# Side-chain replacements in an antibody Fv against a MutT/Nudix family hydrolase

Target, a MutT/Nudix family hydrolase from Bacillota: MDQLRYTICFIKREDEVLLLNREKPSWMGSWNGVGGKFQNSETPMECILREIHEETGMKFQEAKFKGIVTWDEGDKDIGGMYLFLIEVPANYNYSVPVKTREGILDWKKISWVMNPENTGIAANVPKYLPKMLKEEGEFRYHCVFKNKMLLGVNIEEI

Starting Fv, with heavy and light chains each numbered sequentially: VH: QVQLVQSGAEVKKPGSSVKVSCKASGYYIDLLDASWVRQAPGQGLEYLGYISASDRKINYNDKFKGRVTITADKSTSTAYMELSSLRSEDTAVYYCARGFTVTSSSPGKVWGQGTMVTVSS VL: DVVMTQSPLSLPVTLGQPASISCRSSQSLDHSDGDTYLYWFQQRPGQSPRRLIYKVSNRASGVPDRFSGSGSGTDFTLKISRVEAEDVGVYYCMQILRGQVTFGQGTKLEIK

Predicted complex (target, then binder):
Amino acid sequence: MDQLRYTICFIKREDEVLLLNREKPSWMGSWNGVGGKFQNSETPMECILREIHEETGMKFQEAKFKGIVTWDEGDKDIGGMYLFLIEVPANYNYSVPVKTREGILDWKKISWVMNPENTGIAANVPKYLPKMLKEEGEFRYHCVFKNKMLLGVNIEEI
Amino acid sequence: QVQLVQSGAEVKKPGSSVKVSCKASGYYIDLLDASWVRQAPGQGLEYLGYISASDRKINYNDKFKGRVTITADKSTSTAYMELSSLRSEDTAVYYCARGFTVTSSSPGKVWGQGTMVTVSS
Amino acid sequence: DVVMTQSPLSLPVTLGQPASISCRSSQSLDHSDGDTYLYWFQQRPGQSPRRLIYKVSNRASGVPDRFSGSGSGTDFTLKISRVEAEDVGVYYCMQILRGQVTFGQGTKLEIK
């Protein structure tokens, strides 16, 4: 299997997740988890911990691997990202909003993420976030798009 | 669904080495992690060590340090455990399992079928 | 090293009756991340171990609801509310702490 090009992490504090609204391609214009592209010969864990530190200033020693989010990028290509979770205590002190070089960080209620009228969240996040937060195990969340519209998410345990 | 398939039974002489393979299937291959556990006849489970390709970590039970080598081949999605300087008390069934680490979302969810290693002269 | 001690080591049970297995650790299994890293496994005769309970009390997928786990700190319990014939086997508790894994000695459950 080919290596995926990205990592993503949701940092959860009680009923909130830390999200980033990016000002630059890719993923511009929607709230999503913290993450980014691999550099050099990083492992997925090294990549996500570096991206978290660069984007938020937070330093973590580890994150829980939760699987992968994938999508089709053409006839034979698969895009995707390695998916991670970090849980912090309810009283974790990180004041928001934060303006960064990448965009704006903010704690968002999971209920806001899941609201069916929400057009600010990346469309696939509400489809996988509940299972990723609640269930043990690693899953592939394969996202099917047509004309930039999410048609569905196919889930399989990996 | 992830499955772990181990190599077949082996009969070895004291002083030799054995290398047991554990092949994983599914989209898990880029983050191959495996823990190794053994069980002597009529005895309990004993941890040997673990490898994770996703964070380049290898951990060994200190009891076996120096005799156990755990490796992985990402291209074939296969982990290996090699035990050297075999003794009769190393006779056991050797299992691989999903990694027993705090960073795993599913420690011990999947086990291989076991590999019987018999050490006799 | 964390020592895991199970009792009893042999547990004959009448079919349909409850069973209880204790596991004690030599140090707390509570982690600073808010989780407790205690697991229960079942090994039926001639089979590989099978995970029953993860993180003290969470039943693994496909495990009947007659199995439950409880405890905190250093004291943990696996309970079977009504023992069935298929429950014959050996039960192990396991802990994972940073860089170390240990198992209890095992509890052999048999039908009287």

All structures and effects on binding are computed from a prediction of the interface, and none is measured.

## Design 1

With heavy Ser52 to Met and heavy Asp55 to Ala, the target is predicted to be held more tightly than by the starting Fv. Ser52 has no stable contact, whereas Met52 grazes target Met45, and Ala55 rests against that methionine as Asp55 does. Less polar surroundings probably suit its hydrophobic side chain. Both replacements are carried forward as the working design.

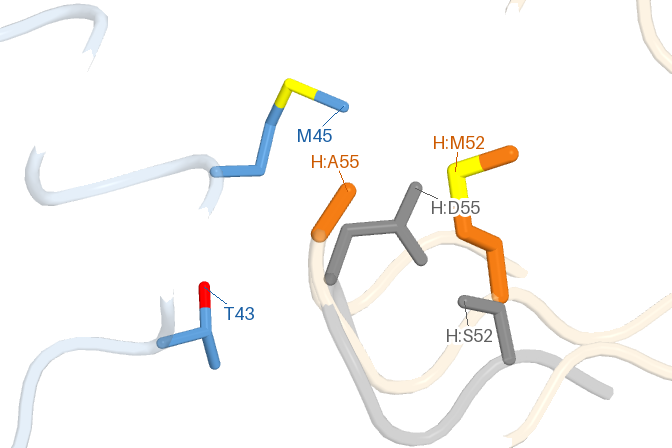
Heavy Ser52 to Met and Asp55 to Ala beside target Thr43 and Met45, with old side chains gray, new ones orange and target residues blue. In every panel, a dashed line is a polar contact in that particular model; the text counts only contacts that most of the models share.

## Design 2

For heavy Arg56 to His and heavy Thr103 to Tyr, the prediction is much weaker binding than the working design. Arg56 hydrogen-bonds to the backbone of target Ser41 and forms a salt bridge with Glu46, while heavy Thr103 lies against target Glu62 and Ala63. The variant cannot be placed reliably, so its contacts are unknown. Histidine may lack the necessary reach and charge, or tyrosine may be too bulky.

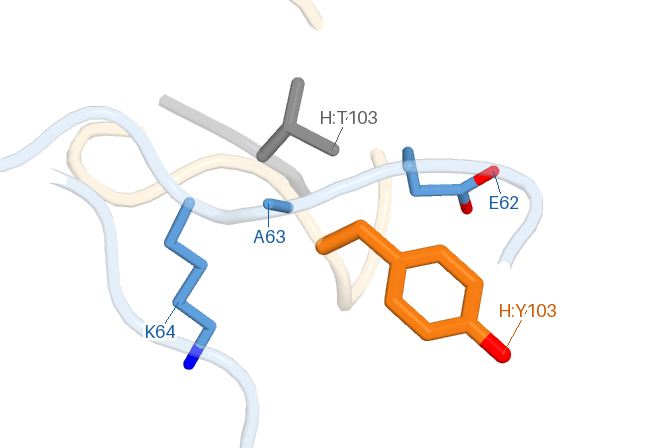
Heavy Thr103 to Tyr beside target Glu62, Ala63 and Lys64.

## Design 3

The variant with heavy Ser54 to Leu and heavy Ser106 to Ile is expected to gain substantial affinity. Leu54 keeps the serine's backbone hydrogen bonds to target Thr43 and Met45 and adds packing against Pro44, Phe65 and Phe84. Heavy Ile106 trades a hydrogen bond to target Glu138 for packing against Gly137 and Glu138. Covering the hydrophobic patch is a plausible source of the gain, although neither replacement is tested alone. Both join the working design.

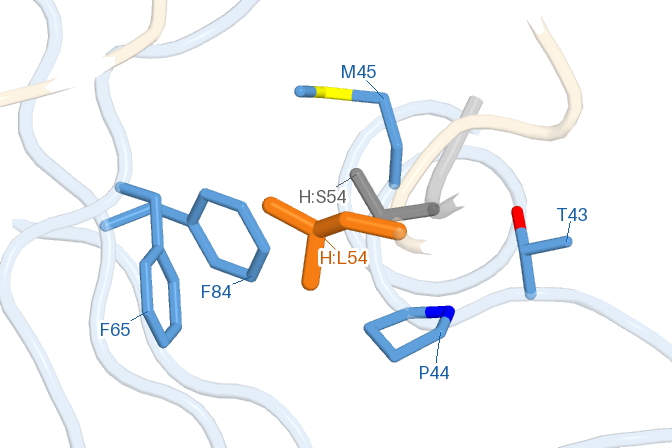
Heavy Ser54 to Leu with target Thr43, Pro44, Met45, Phe65 and Phe84.

## Design 4

Heavy Tyr28 to Ile with heavy Leu31 to Ile brings no clear gain or loss in predicted binding. Tyr28 contacts target Met1 and Ile68, whereas its replacement only brushes Met1. Heavy Ile31 preserves the leucine's packing against target Phe65 and Tyr82. The ring at position 28 therefore seems dispensable, but neither replacement is kept.

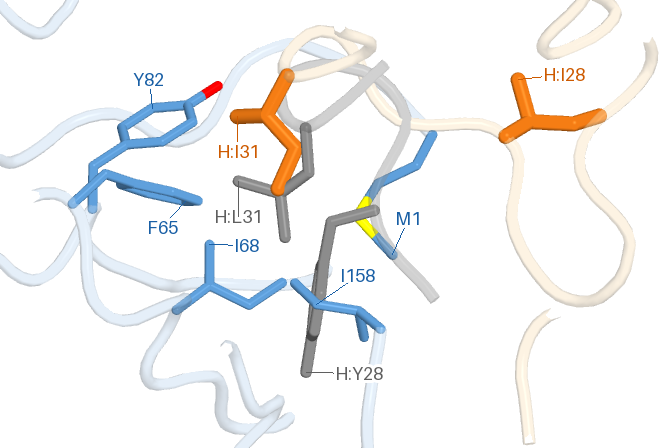
Heavy Tyr28 to Ile and Leu31 to Ile near target Met1, Phe65, Ile68 and Tyr82, with the old binder overlaid on the new pose.

## Design 5

The variant with heavy Ser104 to Met and heavy Pro107 to Leu shows sharply reduced binding in the model. Ser104 only skims target Lys64 and Glu138, and Pro107 skims target Glu136. The variant has no dependable pose, and such faint contacts do not explain the loss. The original residues may instead maintain the shape of CDR-H3, the third heavy-chain binding loop.

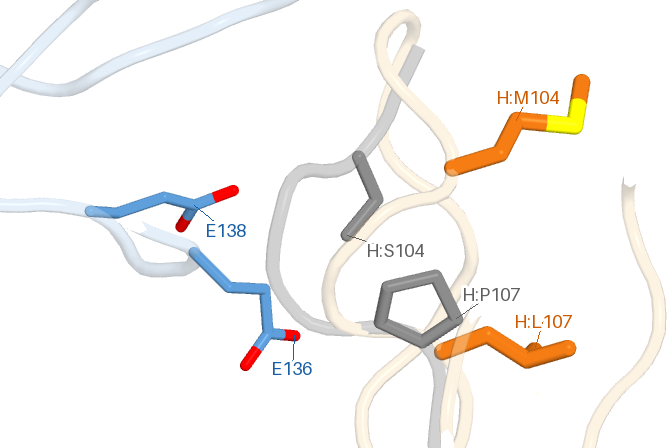
Heavy Ser104 to Met and Pro107 to Leu, overlaid on the earlier pose, near target Glu136 and Glu138.

## Design 6

Should heavy Leu31 to Gln and heavy Ile106 to Asn be adopted, the target is predicted to be held far more weakly. Gln31 still meets target Phe65 and gains contact with Ile158 and a hydrogen bond to Glu138, but leaves Tyr82. Heavy Asn106 makes only glancing contacts where isoleucine covers target Gly137 and Glu138. The polar amides apparently fail to repay the lost nonpolar packing.

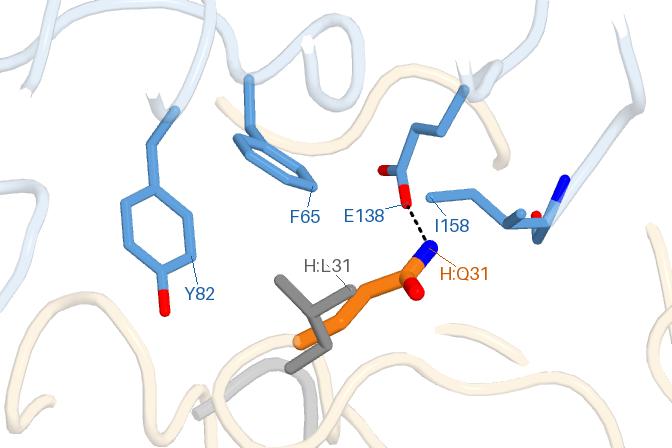
Heavy Leu31 to Gln with target Phe65, Tyr82, Glu138 and Ile158.

## Design 7

For heavy Arg56 to Lys and light Tyr54 to His, computed binding is weakened relative to the working design. Lys56 stays against target Thr43 but loses the bonds to Ser41 and Glu46. Light His54 contacts target Glu136 as tyrosine does, while heavy Asp30 loses its hydrogen bond to target Tyr82. Positive charge alone may not substitute for arginine's branched tip, which can bond to several partners at once.

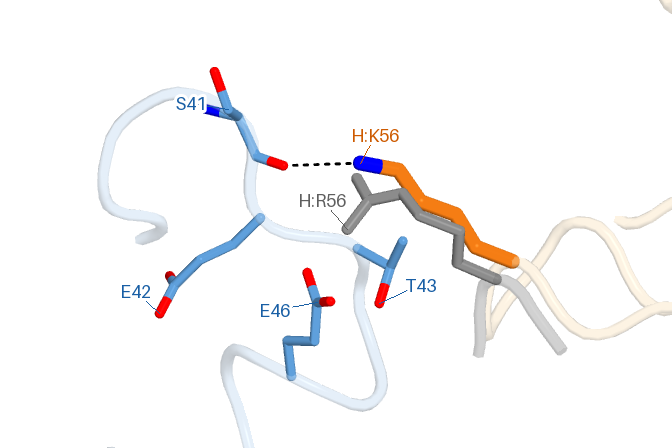
Heavy Arg56 to Lys beside target Ser41, Glu42, Thr43 and Glu46.

## Design 8

The variant with heavy Leu31 to Tyr and heavy Thr103 to Ala is predicted to gain affinity. Tyr31 gives up target Phe65, retains Tyr82, reaches Pro44 and hydrogen-bonds to Gln3. Heavy Ala103 sheds the threonine's packing against target Met45, Glu62 and Ala63 but keeps the backbone hydrogen bond with Phe65. This suggests that position 31 benefits from a longer, polar-tipped ring, while position 103 acts mainly through its backbone. The pair enters the working design.

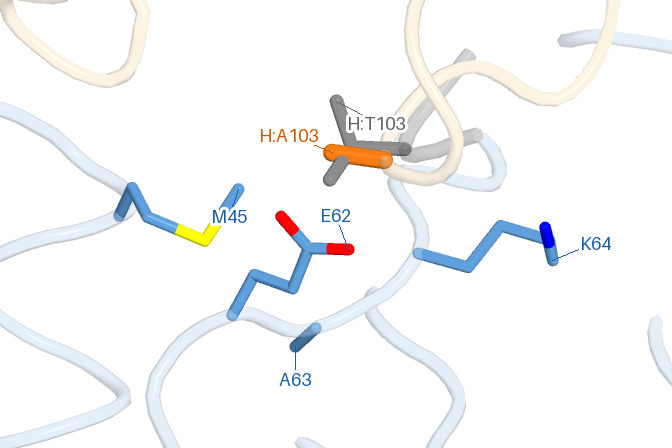
Heavy Thr103 to Ala with target Met45, Glu62, Ala63 and Lys64.

## Design 9

Light Ser32 to Arg with light Asp35 to Asn leaves predicted binding about level. Ser32 has no lasting contact, and Arg32 only brushes target Val88 and Pro89. Light Asn35 turns a like-charge approach to target Glu87 into a hydrogen bond. That looks favorable, so these contacts do not explain the flat result. Neither replacement is carried forward.

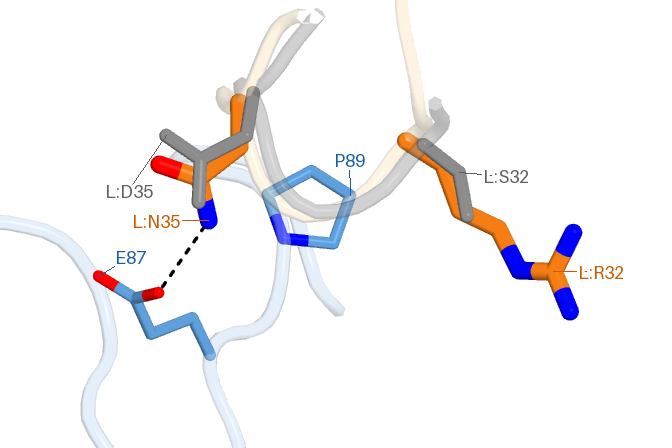
Light Ser32 to Arg and Asp35 to Asn near target Glu87 and Pro89.

## Design 10

The variant with heavy Arg56 to Glu and light Tyr54 to Phe shows greatly reduced modelled binding. Glu56 still touches target Thr43 but loses the bonds to Ser41 and Glu46, and heavy Tyr31 loses its hydrogen bond to target Gln3. Light Phe54 preserves the packing against target Glu136. Reversing the charge near an acidic partner is the likelier cause.

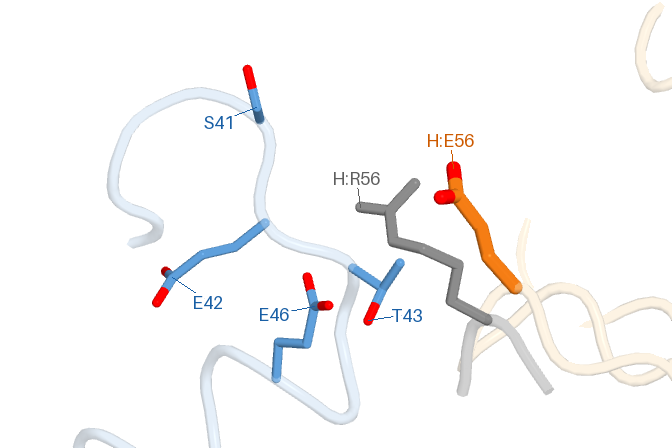
Heavy Arg56 to Glu beside target Ser41, Glu42, Thr43 and Glu46.

## Design 11

If light Tyr37 to Ile and light Tyr54 to Arg are adopted, the hold on the target is expected to be much weaker. Tyr37 hydrogen-bonds to target Lys64, which an isoleucine side chain cannot do, and light Tyr54 rests on target Glu136. No trustworthy arrangement emerges for the variant, so the loss of either ring could be responsible.

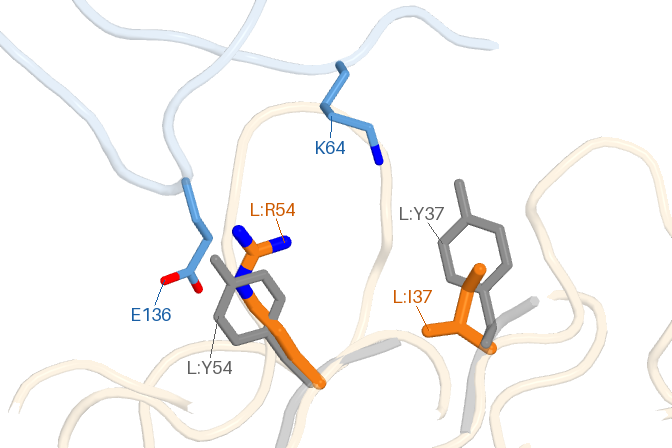
Light Tyr37 to Ile and Tyr54 to Arg, overlaid on the earlier pose, near target Lys64 and Glu136.

## Design 12

For heavy Ala55 to Ser and heavy Pro107 to Ile, the computed result is a large loss of binding. Ala55 sits against target Met45 and Pro107 grazes target Glu136, but the variant's placement is uncertain. Serine may suit the methionine less well. Design 5 also removes Pro107 and fares similarly, which hints that the loop relies on proline's rigidity.

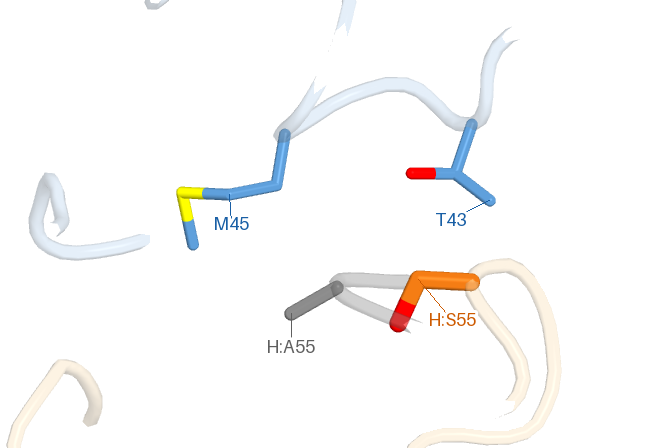
Heavy Ala55 to Ser, overlaid on the earlier pose, near target Thr43 and Met45.

## Design 13

The variant with heavy Ser104 to Arg and heavy Ser105 to Gly is expected to lose affinity. Arg104 exchanges marginal contacts for packing against target Phe65 and a salt bridge with Glu138. Heavy Gly105, however, lacks the serine's hydrogen bond to the backbone of target Phe65, and heavy Val102 loses its backbone bond to target Lys64. These losses, perhaps with added loop flexibility, appear to outweigh the new contacts.

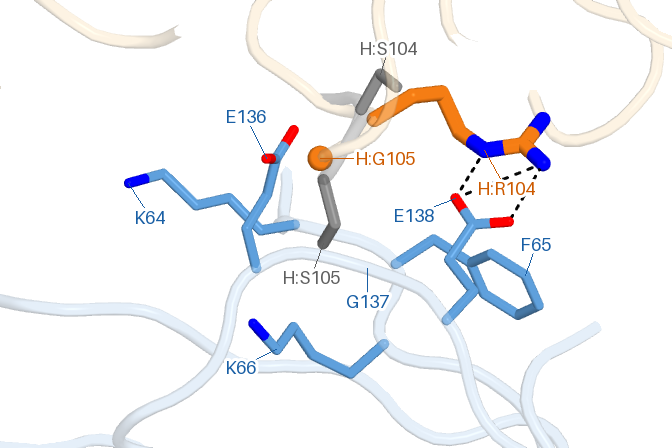
Heavy Ser104 to Arg and Ser105 to Gly with target Lys64 through Lys66 and Glu136 through Glu138.

## Design 14

Heavy Tyr31 to Gln with heavy Val102 to Arg is predicted to bind worse and is dropped. Gln31 holds none of the tyrosine's contacts with target Gln3, Pro44 and Tyr82. Heavy Arg102 trades a backbone bond to target Lys64 for a salt bridge with Glu62, while heavy Lys57 loses its own bridge to that glutamate. One charge pair may simply displace another, leaving the lost ring uncompensated.

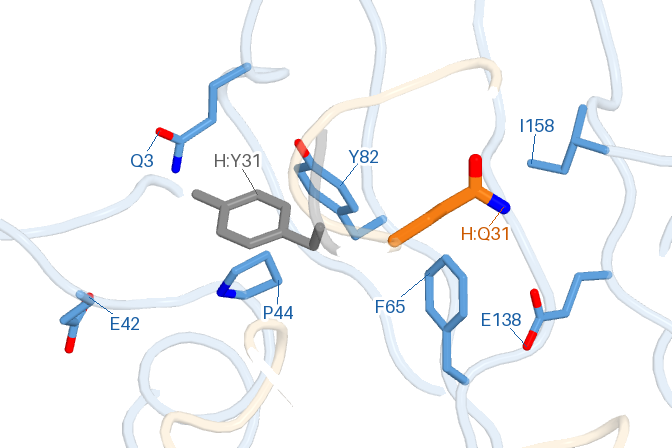
Heavy Tyr31 to Gln with target Gln3, Pro44, Phe65 and Tyr82.

## Design 15

The variant with heavy Arg98 to Asn and light Asp35 to Asn shows far weaker predicted binding. Arg98 forms a salt bridge with target Glu138, and light Asp35 lies near target Glu87. The variant cannot be positioned with confidence. Because light Asn35 is tolerated in design 9, removal of the arginine is the more probable cause.

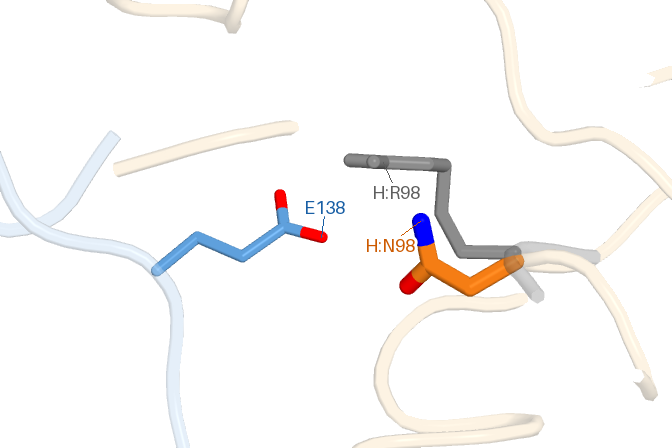
Heavy Arg98 to Asn, overlaid on the earlier pose, beside target Glu138.

## Final design and target preferences

Design 8 is the best overall, with a confidently modelled interface and much stronger predicted binding than the starting Fv. It carries heavy Leu31 to Tyr, Ser52 to Met, Ser54 to Leu, Asp55 to Ala, Thr103 to Ala and Ser106 to Ile.

Final sequence: VH: QVQLVQSGAEVKKPGSSVKVSCKASGYYIDYLDASWVRQAPGQGLEYLGYIMALARKINYNDKFKGRVTITADKSTSTAYMELSSLRSEDTAVYYCARGFTVASSIPGKVWGQGTMVTVSS VL: DVVMTQSPLSLPVTLGQPASISCRSSQSLDHSDGDTYLYWFQQRPGQSPRRLIYKVSNRASGVPDRFSGSGSGTDFTLKISRVEAEDVGVYYCMQILRGQVTFGQGTKLEIK

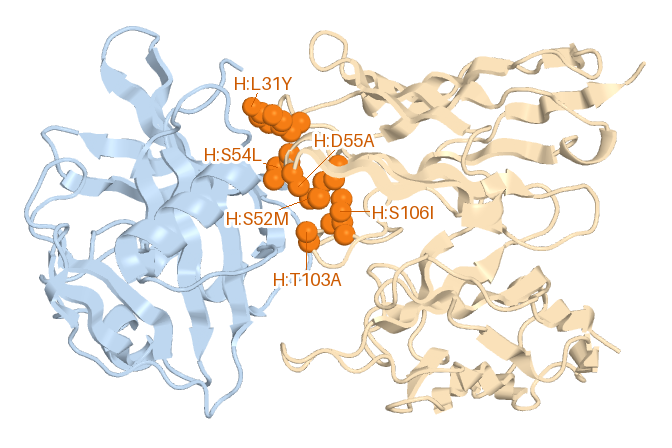
The final complex, with the target pale blue, the binder pale orange and side chains that differ from the start as orange spheres.

Because all replacements come in pairs, preferences at single positions are inferred. The predictions favor nonpolar side chains around target Pro44, Met45, Phe65 and Phe84, supplied by heavy Leu54, Ala55 and, more peripherally, Met52. They also favor heavy Ile106 over target Gly137 and Glu138, and heavy Tyr31 spanning target Gln3, Pro44 and Tyr82.

Around this packing, the favored designs keep arginine at heavy 56 and 98, paired with target Glu46 and Glu138 respectively, and tyrosine at light 37 and 54, meeting target Lys64 and Glu136. In CDR-H3, they combine small residues at heavy 103 to 105 with Pro107 and preserve the hydrogen bonds to target Lys64 and Phe65.

The predictions argue against replacing either arginine or the proline, putting glutamine at heavy 31 or asparagine at heavy 106, and adding bulk at heavy 103 or 104. A new salt bridge or hydrogen bond is not enough by itself to improve predicted binding.